The target was the Spo0E like sporulation regulatory protein from Thermoactinomycetaceae.

Target sequence: MDGMKVEMNLSGEEWRAALSCIERRYNELKRKLAEGERMGRSIRYYREESLLLERVLDELKNQE

Starting minibinder sequence: MSAGERKDVVISLELLIELIESAGSANGIIATFVLLDLRYDGEGKRELMRRAREKVKKIPREELERLIEKAYRENSDVLSESLKRRVRRLAGLD

Predicted complex (target, then binder):
């Protein structure tokens, strides 16, 4: 709906740092979800964050 | 350790806001401040930075320092000392 975009001017170092940190957190969440450590609220929060990070990674990696 | 090349990177405002709201992990904090401390100088950026700082201020200082240091060690191949210092300043540690 809003469709607003934020344009950022990144160095390669900054871009790699952001991607690395996000990917590491994403992989951590995937492991926690695969282990089924908790049921209820915690699992929902982990899943919601993993989906968010997946979308962020897709947008960062699909730059032209 | 520097790519040297600069690029304009575009991300939806909604996703960036959601990322800020989820910045409760060491890597999330680093990623948030790296994305927000860019050379884009506009009113929208200042509001996003304010939101990120308010979120981080709820973390005890000692815990925040431990989280940032942990993320730095885990990502030492892509995090320079200059970038680490900048993130610490933005997070209110220096």
């Amino acid at each position: 709906m809003d469709g607003m975009k934020v344009e950022m001017n990144l160095s390669g170092e900054e871009w790699r740092a952001a991607l690395s940190c996000i990917e590491r957190r994403y992989n951590e969440l995937k492991r926690k979800l695969a282990e089924g450590e908790r049921m209820g609220r915690s699992i929902r929060y982990y899943r919601e964050e993993s989906l968010l990070l997946e979308r962020v990674l897709d947008e960062l990696k699909n730059q032209e | 350790m520097s790519a040297g090349e600069r690029k304009d990177v575009v991300i939806s405002l909604e996703l960036l806001i959601e990322l800020i709201e989820s910045a409760g992990s060491a890597n999330g904090i680093i990623a948030t401040f790296v994305l927000l401390d860019l050379r884009y100088d506009g009113e929208g950026k200042r509001e996003l930075m304010r939101r990120a700082r308010e979120k981080v201020k709820k973390i005890p200082r000692e815990e925040l320092e431990r989280l940032i240091e942990k993320a730095y060690r885990e990502n030492s191949d892509v995090l320079s000392e200059s970038l680490k210092r900048r993130v610490r300043r933005l997070a209110g540690l220096d």

All structures and effects were computed rather than measured, with each outcome drawn from a comparison of predicted interfaces.

In the first step, the binder mutation E74Y was predicted to leave binding essentially unchanged from the reference, the best design so far and here the starting sequence. This helix 4 residue hydrogen-bonded to target Arg24 through its backbone, which tyrosine could do as readily as glutamate.

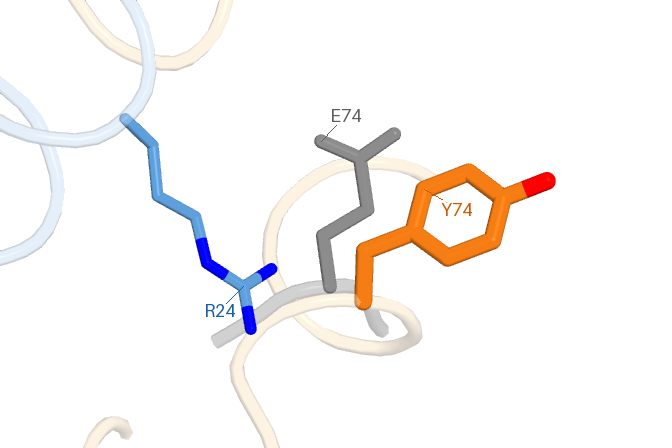
E74Y beside target Arg24, with the old side chain gray, the new one orange and the target blue. Dashes in these pictures mark polar contacts in a single prediction; the text follows the consensus of the predictions, so the two can differ.

I11Q, in strand 1, was predicted to weaken binding severely. Binder Ile11 had paired its backbone with target Val6 and rested against Met8 and Glu59, whereas the variant could not be placed reliably on the target. A polar amide probably suited this largely nonpolar site poorly.

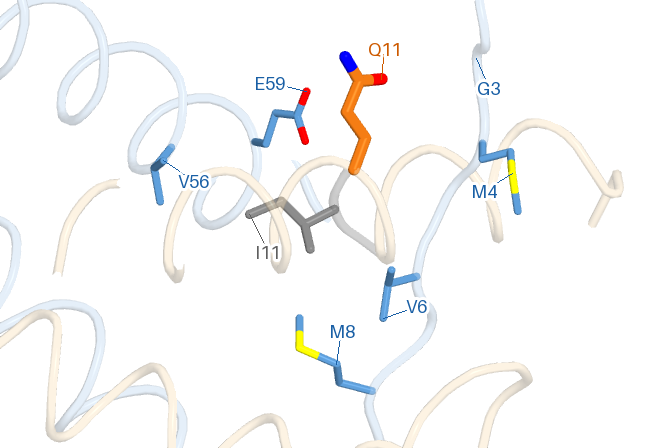
I11Q laid onto the earlier design's pose, near target Val6, Met8 and Glu59.

Predicted binding hardly changed with L19M in helix 1, and the mutation was set aside. Leucine had only grazed target Leu52 and Leu53, while the flexible methionine reached Ile22 and Val56. Either hydrophobic side chain seemed adequate.

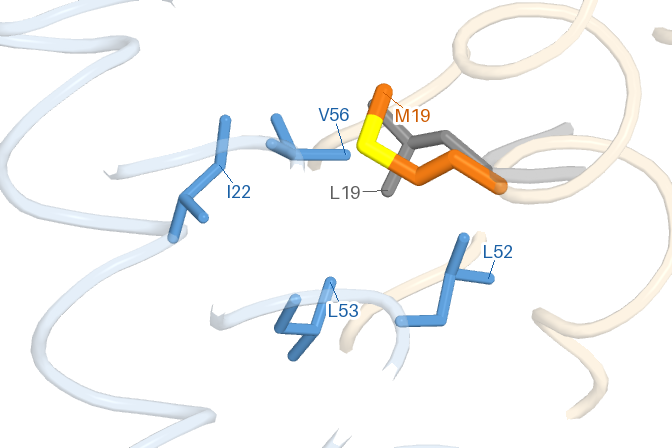
L19M among target Ile22, Leu52, Leu53 and Val56.

I11L was predicted to strengthen binding, and this variant became the reference. Leucine retained the backbone bond to target Val6 and the packing against Met8 and Glu59. Nearby, binder Lys7 gained contacts with target Gln63 and binder Ser12 a hydrogen bond to target Glu59, while binder Val10 left target Glu7. Moving the side-chain branch may have let the strand settle more comfortably.

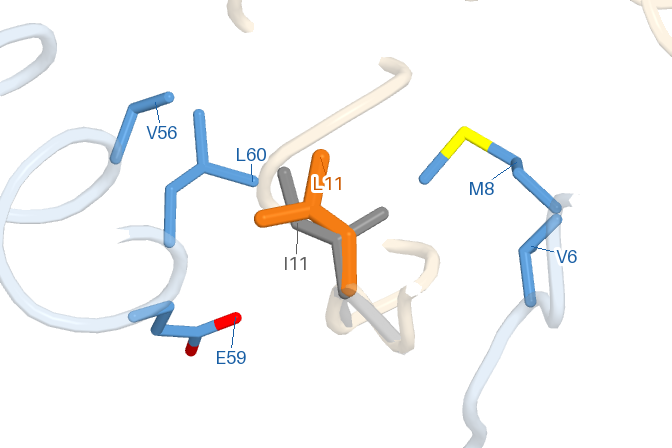
I11L with target Val6, Met8, Val56, Glu59 and Leu60.

With L19D, binding was predicted to weaken sharply. The light contact of leucine with target Leu52 and Leu53 gave way to a complex with no dependable arrangement. Since methionine had been tolerated, the likely cause was the cost of putting a charge against a hydrophobic surface.

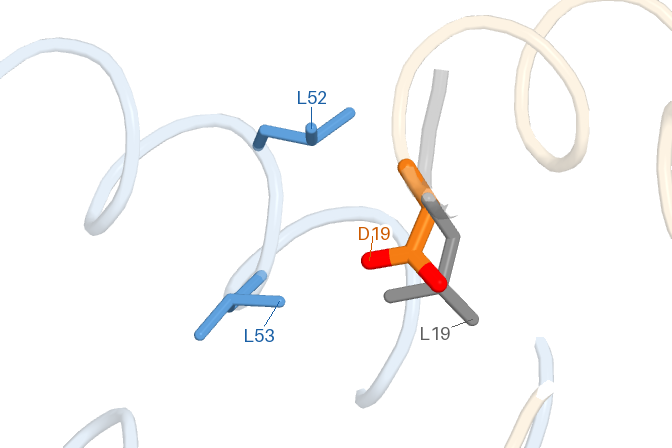
L19D beside target Leu52 and Leu53.

R39Y, in the loop after helix 2, had little predicted effect and was not retained. Arginine had brushed target Asn9, and tyrosine lay against Val6 instead. Elsewhere, binder Met1 replaced Lys7 against target Trp15, but the rearrangements brought no net advantage.

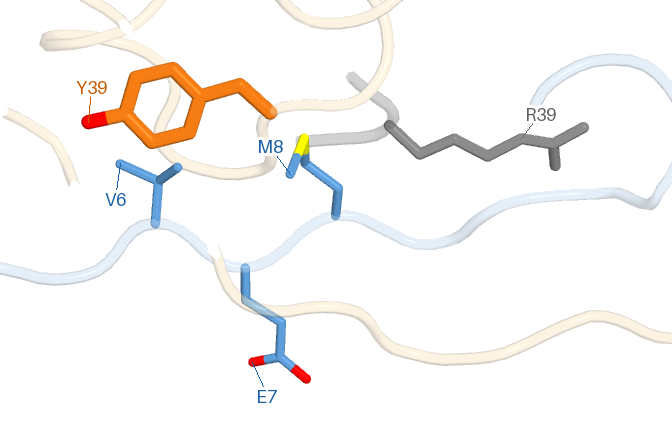
R39Y near target Val6, Glu7 and Met8, with the old binder laid onto the new pose.

The next step, L11R, was predicted to weaken binding greatly. Leucine had held its strand against target Val6, Met8 and Glu59, but arginine yielded no trustworthy binding mode. Together with the glutamine result, this suggested that the position needed a nonpolar side chain despite the nearby acid.

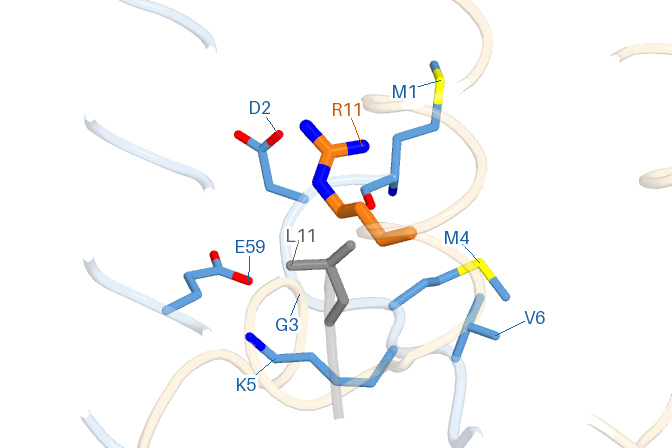
L11R laid onto the earlier design's pose, near target Met4, Lys5, Val6 and Glu59.

L79Y was predicted neither to strengthen nor to weaken binding appreciably, so the reference stood. In the loop before helix 5, tyrosine turned marginal contacts with target Ala17 and Cys21 into fuller packing. The site apparently accepted a ring without rewarding it.

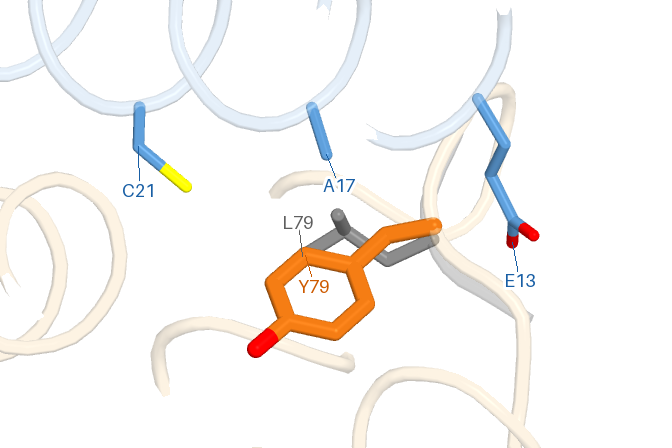
L79Y alongside target Glu13, Ala17 and Cys21.

Binding was predicted to weaken with S12E in strand 1. Serine had made hydrogen bonds to target Glu59, including one from its backbone. Glutamate lost these and brought a negative charge close to that acid, which probably outweighed its new salt bridge with target Lys5.

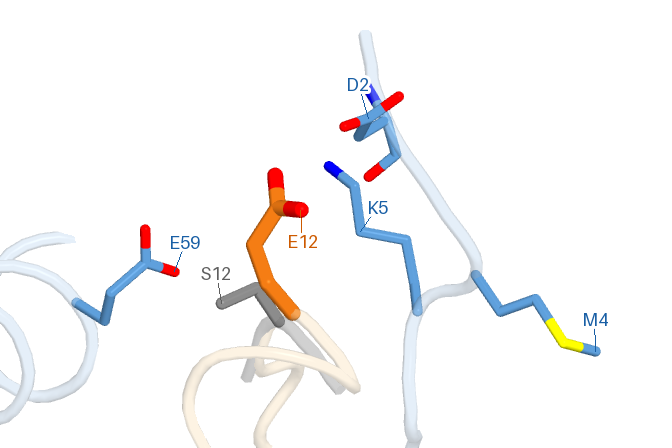
S12E with target Lys5 and Glu59.

In helix 1, E18V was predicted to weaken binding. Valine preserved the packing against target Leu52 but could not replace glutamate's salt bridge with target Arg55. Binder Ser12 also lost its bonds to target Glu59, so the cost may have extended beyond the missing charge pair.

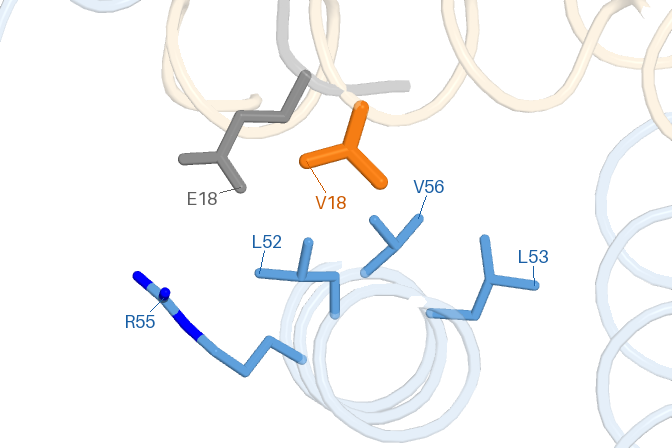
E18V near target Leu52 and Arg55.

L83Y, in helix 5, weakened predicted binding. Like leucine, tyrosine lay against target Glu13, and it added packing and a hydrogen bond with Glu14. A hydrogen bond between binder Ser12 and target Glu59 disappeared, but the local contacts did not explain the result.

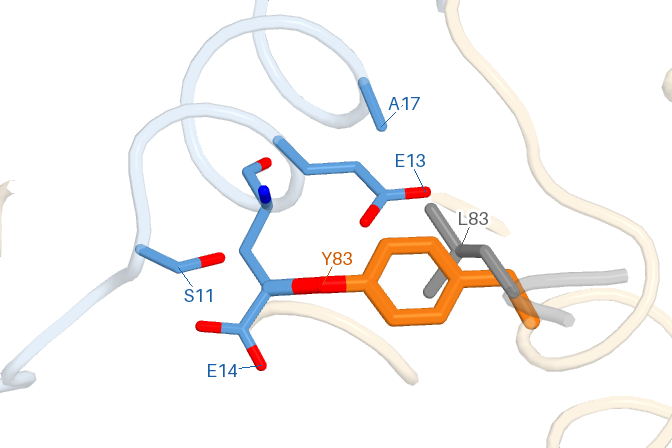
L83Y beside target Glu13 and Glu14.

For V9H in strand 1, predicted binding stayed about level, and valine was kept. Histidine maintained both the backbone pairing with target Met8 and the packing against Leu10 and Trp15. This position thus seemed more tolerant of polarity than binder position 11.

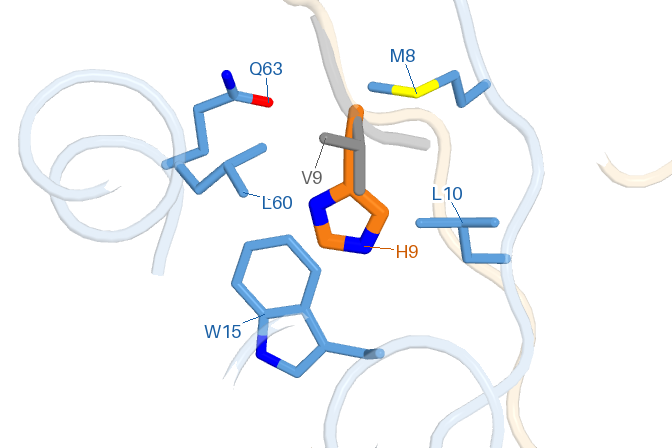
V9H among target Met8, Leu10 and Trp15.

The helix 2 mutation N27R was predicted to weaken binding. Asparagine had touched target Cys21 and Arg25, whereas arginine kept only the latter, and binder Glu74 and Asn75 lost hydrogen bonds to target Arg24 and Ser20, respectively. A long, positive side chain may have fitted poorly beside the target's arginines.

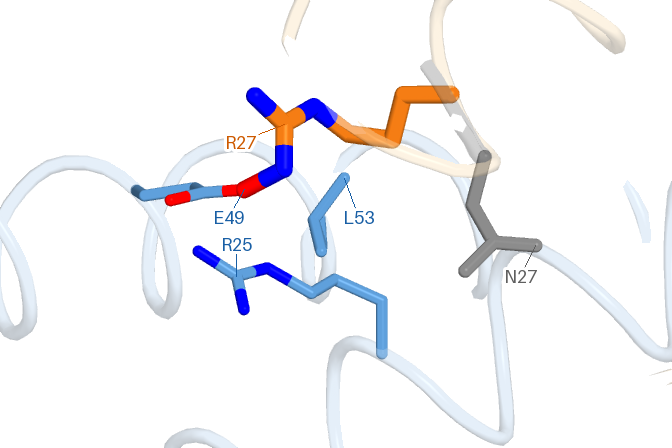
N27R near target Arg25, Glu49 and Leu53, with the old binder laid onto the new pose.

At the end of helix 2, L38S was predicted to strengthen binding, and it joined I11L in the reference. Leucine had scarcely reached target Leu10, yet serine sat against it. Binder Arg39 gained a backbone bond with target Asn9, and binder Asp8 no longer lay close to the like-charged target Glu7. The smaller side chain plausibly let the two backbones approach each other.

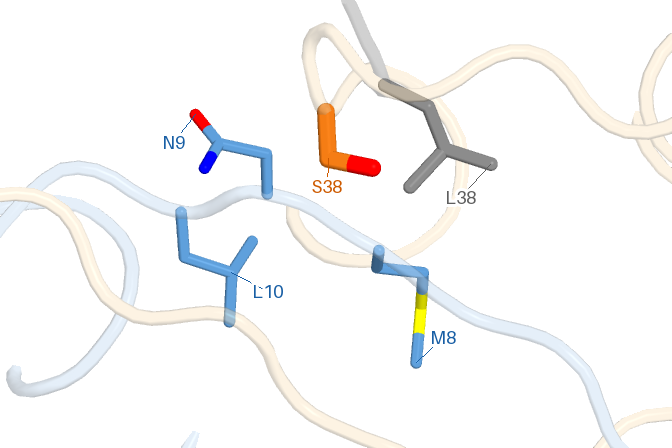
L38S with target Met8, Asn9 and Leu10.

R86K made no appreciable difference to predicted binding and was not carried forward. Lysine preserved the salt bridge from helix 5 to target Glu14, suggesting that either positive residue would serve.

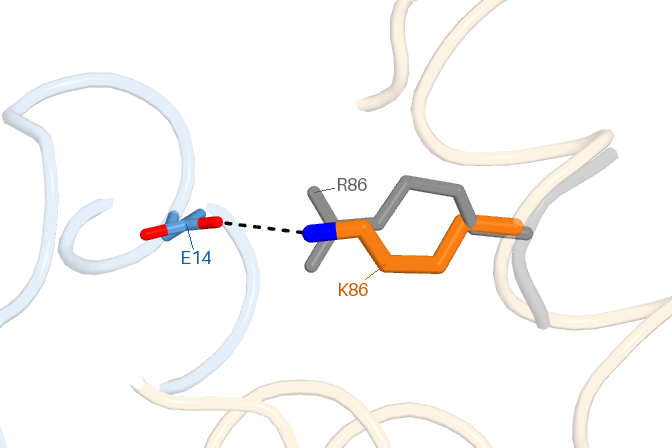
R86K beside target Glu14.

R39I was predicted to strengthen binding greatly and entered the reference. Arginine's backbone bond with target Asn9 gave way to isoleucine packing against target Val6 and Met8, while binder Ser38 and Tyr40 formed backbone bonds with target Asn9 and Glu7, respectively. A branched hydrophobic residue probably helped align this loop with the target strand. Tyrosine had reached Val6 without benefit, but it was tested beside binder Leu38, so the difference could reflect side-chain shape, the neighbouring serine or both.

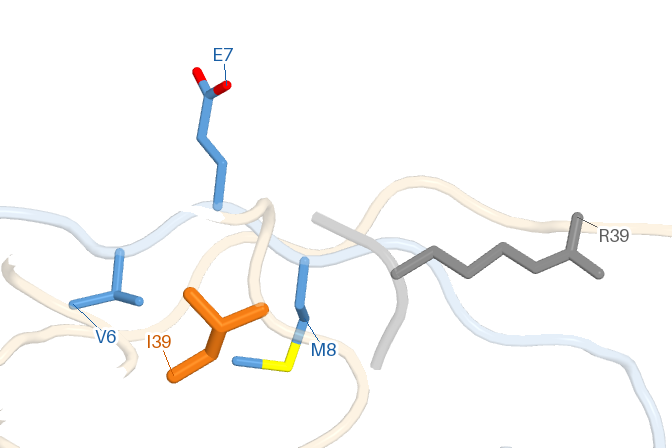
R39I near target Val6, Glu7 and Met8, with the old binder laid onto the new pose.

The best design overall was I11L/L38S/R39I, which was predicted to bind far more strongly than the starting minibinder.

Final sequence: MSAGERKDVVLSLELLIELIESAGSANGIIATFVLLDSIYDGEGKRELMRRAREKVKKIPREELERLIEKAYRENSDVLSESLKRRVRRLAGLD

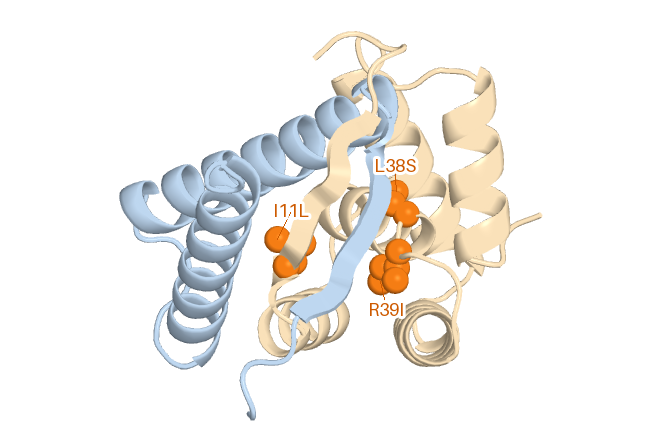
The whole final complex, with the target pale blue, the binder pale orange and the I11L/L38S/R39I side chains as orange spheres.

Taken together, the predictions favored a binder that paired with the target strand around Val6 to Leu10 through two segments, its own strand 1 and residues 38 to 40. Aliphatic side chains supported this pairing, with leucine preferred at binder position 11 and isoleucine at 39, both against target Met8, and a small serine at 38. Along the target helices, the predictions favored a hydrophobic residue at binder position 19, glutamate at 18 opposite target Arg55, and asparagine and leucine over the larger replacements tried at 27 and 83. Arginine and lysine served equally at 86.

The changes most clearly disfavored were polar or charged residues at binder position 11 and an acid at 19, followed by an acid at 12 beside target Glu59. Added aromatic bulk brought no predicted gain wherever it was tried, even when it made new contacts.